Q: What surface of the target, a bacterial beta-hydroxyacyl-ACP dehydratase, does this 76-residue minibinder cover? These are the sequences.

Target: MKKLNTDSIEKALLESLTEYTVDRGEDVSVNGTYVFQPDFPCFQGHFPDQPILPGIIQMAAVRSLATKALNQQLVPTTTGRIKFRGFIQPKEQISITVNLKKHQTTWRAVFSISRGNETVATGRIDFCEKILDLCD

Starting binder: NVLKLVVKISIIFEGDSIKEAAKKVAKLAKKQIKKEENPEIKKLFKKMYKVAKDGKDDDETIDKLMTILFRIETLL

Co-folded model of the target and the binder:
Amino acid sequence: MKKLNTDSIEKALLESLTEYTVDRGEDVSVNGTYVFQPDFPCFQGHFPDQPILPGIIQMAAVRSLATKALNQQLVPTTTGRIKFRGFIQPKEQISITVNLKKHQTTWRAVFSISRGNETVATGRIDFCEKILDLCD
Amino acid sequence: NVLKLVVKISIIFEGDSIKEAAKKVAKLAKKQIKKEENPEIKKLFKKMYKVAKDGKDDDETIDKLMTILFRIETLL
């Protein structure tokens, strides 16, 4: 119960989400705007005054945003083409866009993360719905 | 704790040498396997260890390791 119902990072991600929009056509598209405050957990970096949001936490934000758009818990099954091109620091406003396409019991999420006009991450994550024992 | 380990491993993937990253990840996974009490998370670290040890020096190996890492994070 505790392990599955306690998201160690999910509450912090939701608190960092300032607004989002969902477009539910044939595919689902969601855009979320985030600001990560200095007290957000998991900031890392080689320099003490230049903390950086780790790539795995950026992927967790994509899952969190997709979960909000689909109202379903999602388990990652594959990833591909993930590129981190820039750093995200505290107080920066960033935009995450996730395009979700369903194939049977799998959702293919193609995401882009930007800071202003600069793309800082892109990639693809396939998810399955957690209530299906077919996730592995 | 396990979340701190997951973040540490993810930063290793951001380095410029796949071969060096795989060696570090295998060592960290092996260490966590010995003390991990959650059987599902332990199984994922075992899979991570095998992929890191046996994988080629290529992008497919990194994608597999990142997928396993993200599955571990999803369970936390």
């Amino acid at each position: 119960m505790k392990k599955l119902n306690t998201d160690s990072i999910e509450k912090a991600l939701l608190e960092s989400l300032t607004e989002y929009t969902v477009d539910r056509g044939e595919d689902v598209s969601v855009n979320g705007t985030y600001v990560f405050q200095p007290d957000f957990p998991c900031f890392q970096g080689h320099f003490p005054d230049q903390p950086i949001l780790p790539g795995i936490i950026q992927m967790a934000a994509v899952r969190s945003l997709a979960t909000k758009a689909l109202n379903q818990q999602l388990v990652p099954t594959t990833t591909g083409r993930i590129k981190f091109r820039g750093f995200i620091q505290p107080k920066e406003q960033i935009s995450i866009t996730v395009n979700l396409k369903k194939h049977q019991t799998t959702w293919r999420a193609v995401f882009s993360i930007s800071r202003g006009n600069e793309t800082v991450a892109t990639g693809r994550i396939d998810f399955c719905e957690k209530i299906l024992d077919l996730c592995d | 704790n396990v979340l701190k380990l997951v973040v540490k491993i993810s930063i290793i993937f951001e380095g410029d040498s796949i071969k060096e990253a795989a060696k570090k990840v295998a060592k960290l996974a092996k260490k966590q396997i010995k003390k991990e009490e959650n059987p599902e998370i332990k199984k994922l670290f075992k899979k991570m260890y095998k992929v890191a040890k046996d994988g080629k020096d290529d992008d497919e190996t990194i994608d597999k390791l990142m997928t396993i890492l993200f599955r571990i994070e999803t369970l936390l």

A: It covers a largely hydrophobic patch around the target's I56, M59 and A60, bordered by R63, the strand from P76 to T79, and loop residues C42, Q44 and P54. The binder meets it with helices 1 and 4. All structures and outcomes here come from a prediction model, so real binding may differ.

Q: The first candidate changes the binder by F70A and L76R. What happens?

A: F70 nestles among the target's I56, M59, A60, R63, P76, I125 and F127, while L76 has no steady partner. Predicted affinity falls, so the starting binder remains the parent sequence. A70 reaches only target P76, and R76 meets D7. Alanine probably leaves the hydrophobic pocket underfilled.

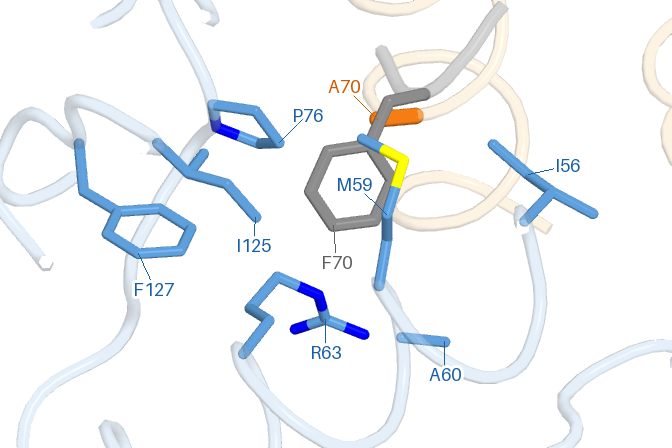
F70A beside target I56, M59 and P76, with the old side chain gray, the new one orange and target residues blue. Dashes in these pictures mark polar contacts in a single prediction; the text counts only contacts that most of the models share.

Q: What about L69K with F70L?

A: L69 rests against target I56, beside the pocket holding F70. The pair is predicted to weaken binding greatly and is dropped. No reliable bound arrangement emerges, so new contacts are unknown. A charge beside hydrophobic I56 may be costly.

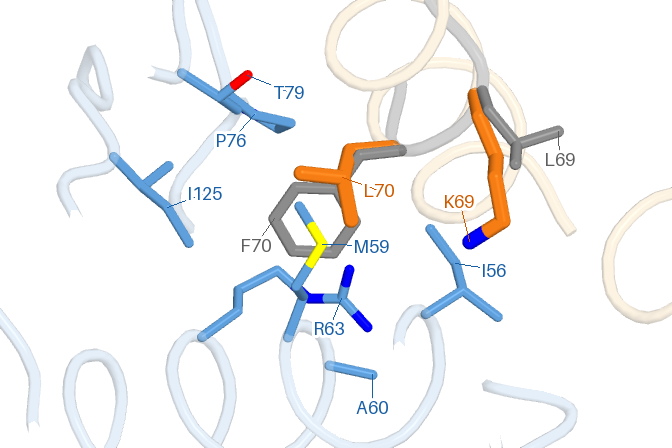
F70L and L69K laid onto the parent's pose, near target I56, M59 and A60.

Q: And V6M with R71L?

A: V6 touches target I56, and R71 lies against P76 and forms a salt bridge with D136. The modelled interaction gets much weaker, and the parent sequence stays. M6 only grazes I56, while L71 keeps P76 without the salt bridge. Either loss could contribute.

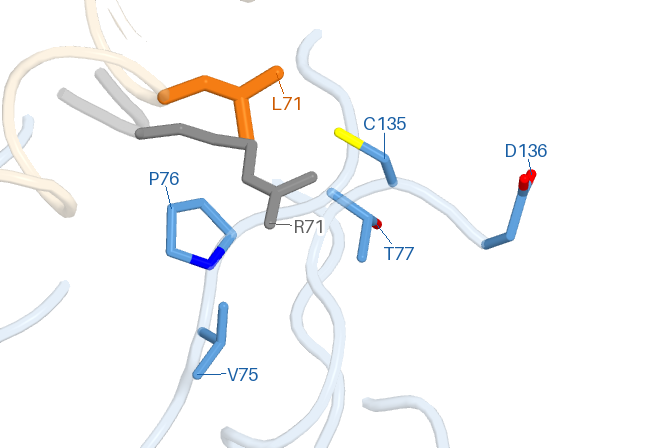
R71L with target P76 and D136.

Q: How do I11L and E73Y fare?

A: I11 touches target Q44, and E73 touches I56 and pairs with R63. This candidate is predicted to bind more tightly and becomes the parent sequence. L11 meets target I52 and P54. Y73 lies across T6, I9, I56 and A60 and hydrogen-bonds to E10, while the binder's L3 shifts toward target L4, N5 and T6. Wider hydrophobic coverage plausibly outweighs the lost salt bridge, though the credit cannot be divided.

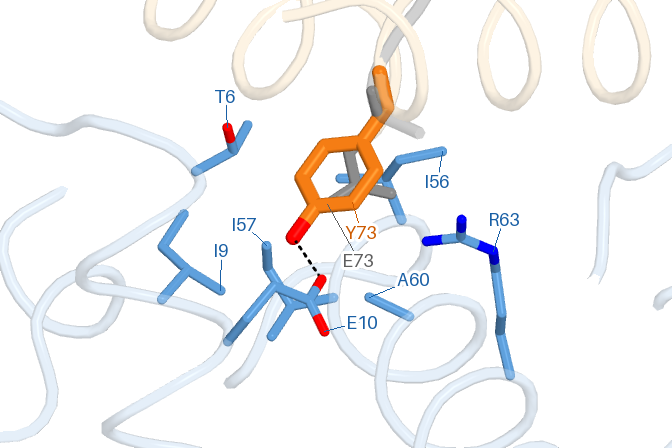
E73Y with target T6, I9, E10, A60 and R63.

Q: What do L3Q and L69M do?

A: L3 now covers target L4, N5, T6 and I9, and L69 touches I56. Predicted affinity falls, and neither is kept. Q3 loses T6, while M69 still reaches I56. A polar amide may suit the surface around L4 and I9 poorly.

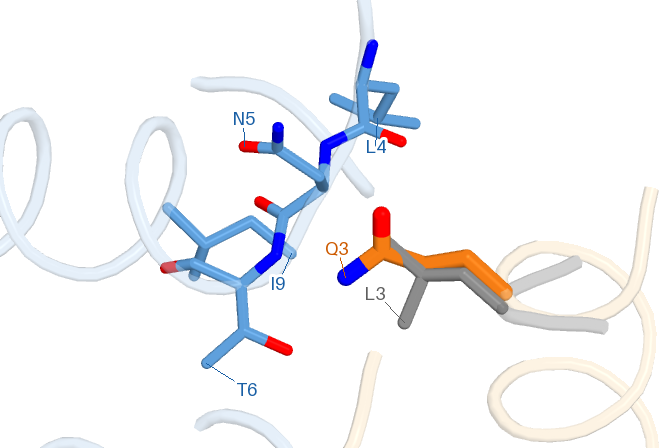
L3Q with target L4, N5, T6 and I9.

Q: What comes of E40K and Y73V?

A: E40 has no lasting target contact, whereas Y73 spans T6, I9, I56 and A60 and bonds to E10. The candidate is predicted to bind far more weakly and is set aside. K40 also lacks a partner, and V73 only brushes I9, I56 and A60. Valine seems too short to replace the ring and has no hydroxyl for E10.

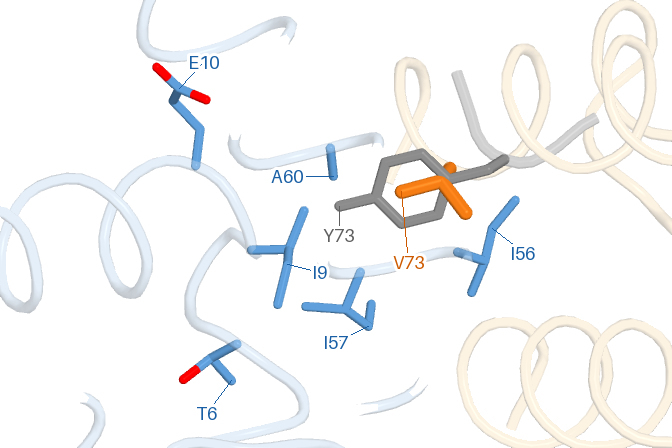
Y73V with target T6, I9, E10 and A60.

Q: And L11A with M66F?

A: L11 sits against target I52 and P54, and M66 against M59. The modelled interaction gets weaker, leaving the parent sequence unchanged. A11 touches only target H46, while F66 keeps M59 and adds F84. Shortening position 11 may cost more than the ring supplies.

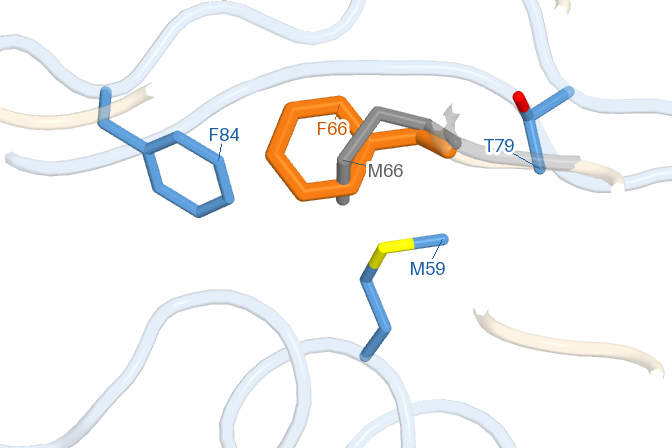
M66F with target M59, T79 and F84.

Q: What about D63Y and R71K?

A: D63 touches target G80 and hydrogen-bonds to T79 and the R81 backbone, and R71 rests on P76. Predicted affinity is about level, and the pair is not adopted. Y63 keeps its backbone bond to T79 and lies along G80, R81 and I82, while K71 touches P76 and T77. A bond made by the backbone can survive a new side chain, which may explain the tolerance.

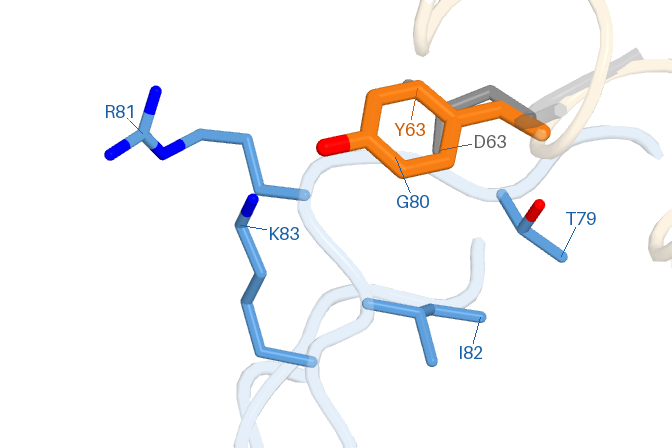
D63Y with target T79, G80, R81 and I82.

Q: How do L3M and M66W fare?

A: L3 covers target L4, N5, T6 and I9, and M66 touches just M59. Together they are predicted to strengthen binding, and both enter the parent sequence. M3 keeps the same partners, while W66 spreads over target G55, I56, M59, I82 and F84. The broad indole probably fills space that methionine leaves open, although its effect is not isolated.

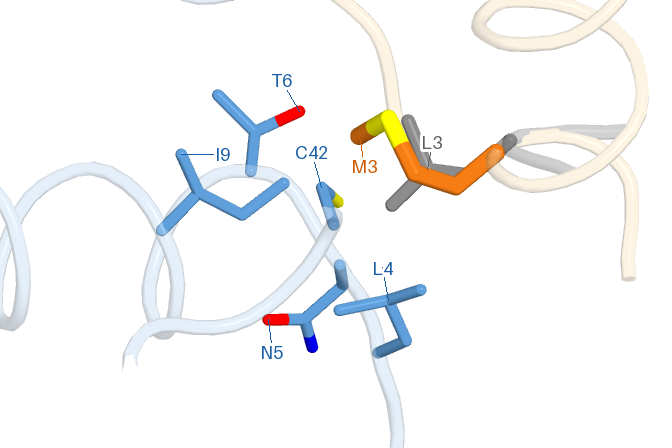
L3M with target L4, N5, T6 and I9.

Q: What happens with W66F and Y73Q?

A: W66 has the contacts just described, and Y73 lies on target T6, I9 and A60 and bonds to E10. Predicted affinity falls, so both original rings stay. F66 loses G55 and I82. Q73 keeps a backbone bond to T6 and touches I56, but gives up I9, A60 and E10. Both smaller residues likely bury less surface.

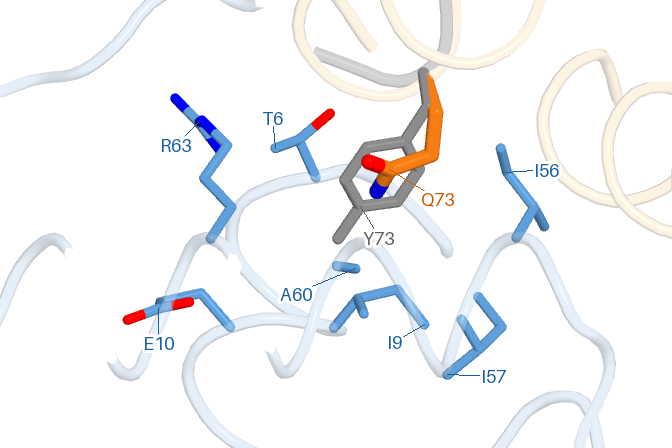
Y73Q with target T6, I9, E10 and I56.

Q: And E40K with K64E?

A: Neither original residue engages the target steadily. The modelled interaction is essentially unchanged, and the parent sequence stands. The replacements find no partners either, which suggests that Y73V drove the earlier loss alongside E40K.

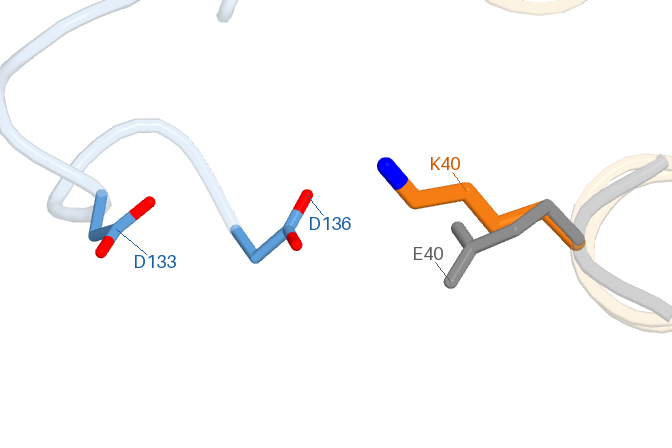
E40K with target D133 and D136.

Q: What do G15D and F70L do?

A: G15 skims target H46, and F70 occupies its hydrophobic pocket. The candidate is predicted to bind about as tightly and is not carried forward. D15 has no steady partner. L70 retains target I56, M59, P76 and I125, losing A60, R63 and F127. Leucine apparently fills enough of the pocket here. That casts suspicion on L69K in the earlier pairing, though the parent sequence differs.

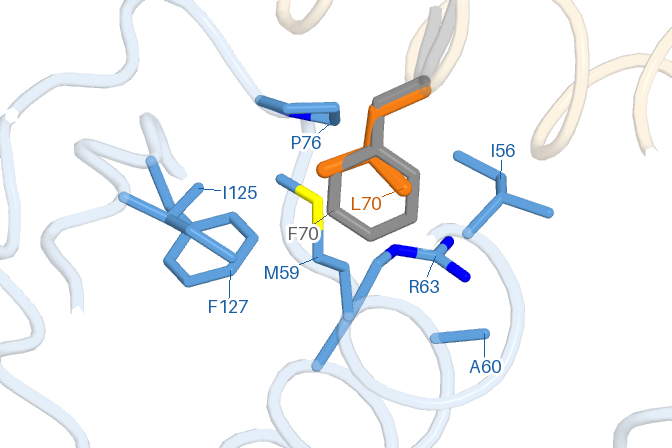
F70L with target I56, M59, P76 and I125.

Q: What about E14A with L76F?

A: E14 hydrogen-bonds to the backbone of target G55 and touches F84, while L76 bonds to T6 through its backbone. Predicted affinity falls sharply, and both are discarded. A14 loses its contacts, whereas F76 still makes a backbone bond with T6. Removing the carboxylate that anchors helix 1 is the likelier cause.

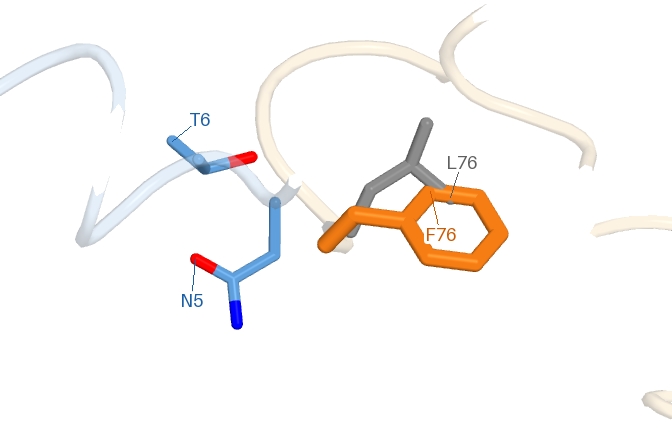
L76F with target N5 and T6.

Q: And K4V with L75A?

A: K4 only brushes target L4, and L75 only brushes T6. Predicted affinity hardly moves, so the parent sequence is retained. Neither replacement holds a contact, and such marginal positions probably contribute little.

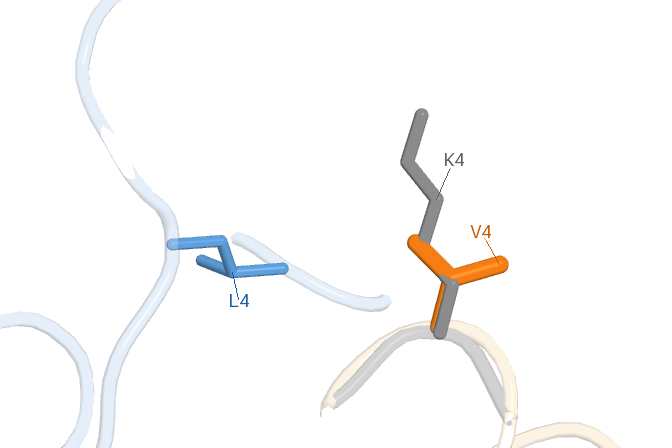
K4V with target L4.

Q: What comes of E14Y and L76I?

A: E14 engages target G55 and F84, and L76's backbone bonds to T6. The pair is predicted to weaken binding and is left behind. Y14 meets target F84 and F87 but loses the G55 bond, while I76 keeps T6 and adds N5. Aromatic contact seems not to repay the missing hydrogen bond.

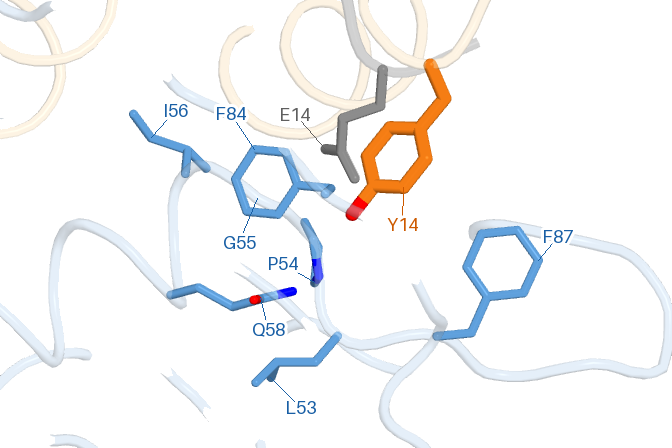
E14Y with target G55, F84 and F87.

Q: How do S10L and G15L fare?

A: S10 hydrogen-bonds to the backbone of target G55 and I56, and G15 skims H46. The modelled interaction gets far weaker, and neither is kept. L10 presses against P54, G55 and I56 without those bonds, and L15 has no partner. The binder's V7 and L11 both lose target Q44, suggesting that extra bulk displaces helix 1.

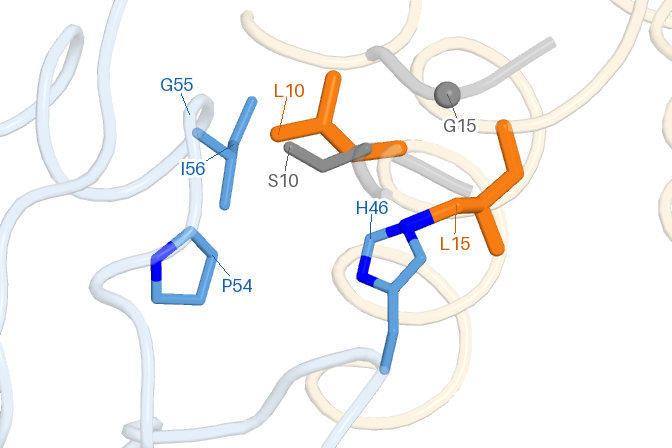
S10L and G15L with target H46, P54, G55 and I56.

Q: What about V7L with E14Y?

A: V7 touches target C42, Q44 and P54, and E14 engages G55 and F84. This candidate is predicted to bind more weakly, so the parent sequence holds. L7 adds target I57, while Y14 again trades the G55 bond for F87. That recurring loss is the probable reason.

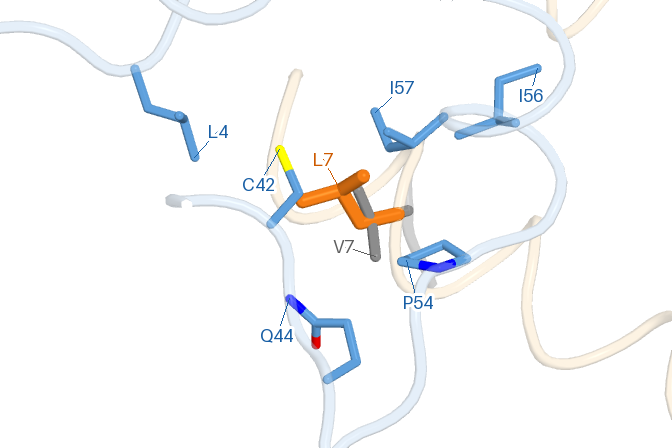
V7L with target C42, Q44, P54 and I57.

Q: And L69F with Y73R?

A: L69 rests on target I56, and Y73 covers T6, I9 and A60 and bonds to E10. Predicted affinity falls steeply, and the pair is dropped. F69 scarcely reaches I56. R73 touches I56 and A60 but loses E10 and brings its positive charge near target R63. Repulsion and poorer packing probably combine.

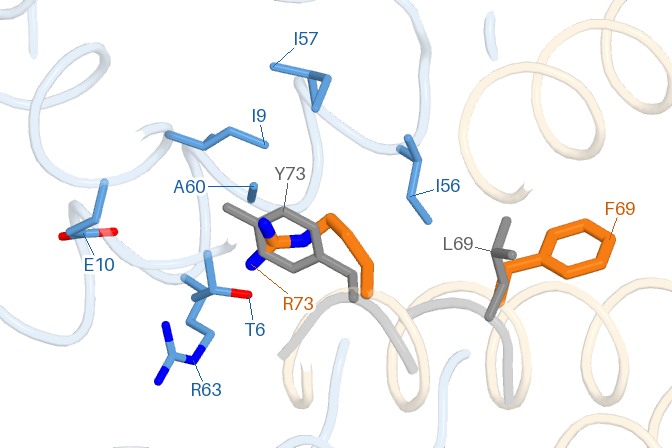
Y73R and L69F with target E10, I56, A60 and R63.

Q: Which design is best overall?

A: It is the one carrying L3M, I11L, M66W and E73Y, predicted to bind far more tightly than the starting binder, with a confidently modelled interface.

Final binder: NVMKLVVKISLIFEGDSIKEAAKKVAKLAKKQIKKEENPEIKKLFKKMYKVAKDGKDDDETIDKLWTILFRIYTLL

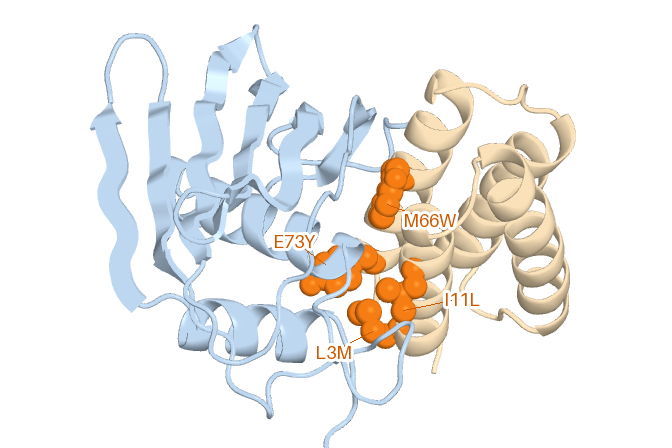
The final complex, with the target pale blue, the binder pale orange and side chains that differ from the start as orange spheres.

Q: What does this target want from a binder?

A: The predictions favor large hydrophobic side chains on helix 4: tryptophan at 66 over target M59, I82 and F84, phenylalanine or leucine in the pocket at 70, and tyrosine at 73 to cover I9 and A60 while reaching E10. Leucine suits 69 beside target I56, and the binder's T67 hydrogen-bonds to the T79 strand.

On helix 1, they favor a small serine at 10 and glutamate at 14, both bonding to the target backbone around G55, with aliphatic residues at 3, 6, 7 and 11. Binder positions 4, 40, 63, 64 and 75 appear tolerant.

They disfavor shrinking 70 or 73 to a small side chain, adding positive charge at 69 or 73, putting bulk at 10, and exchanging the hydrogen bond at 14 for hydrophobic contact. Because the substitutions come in pairs, these preferences for individual positions remain inferences.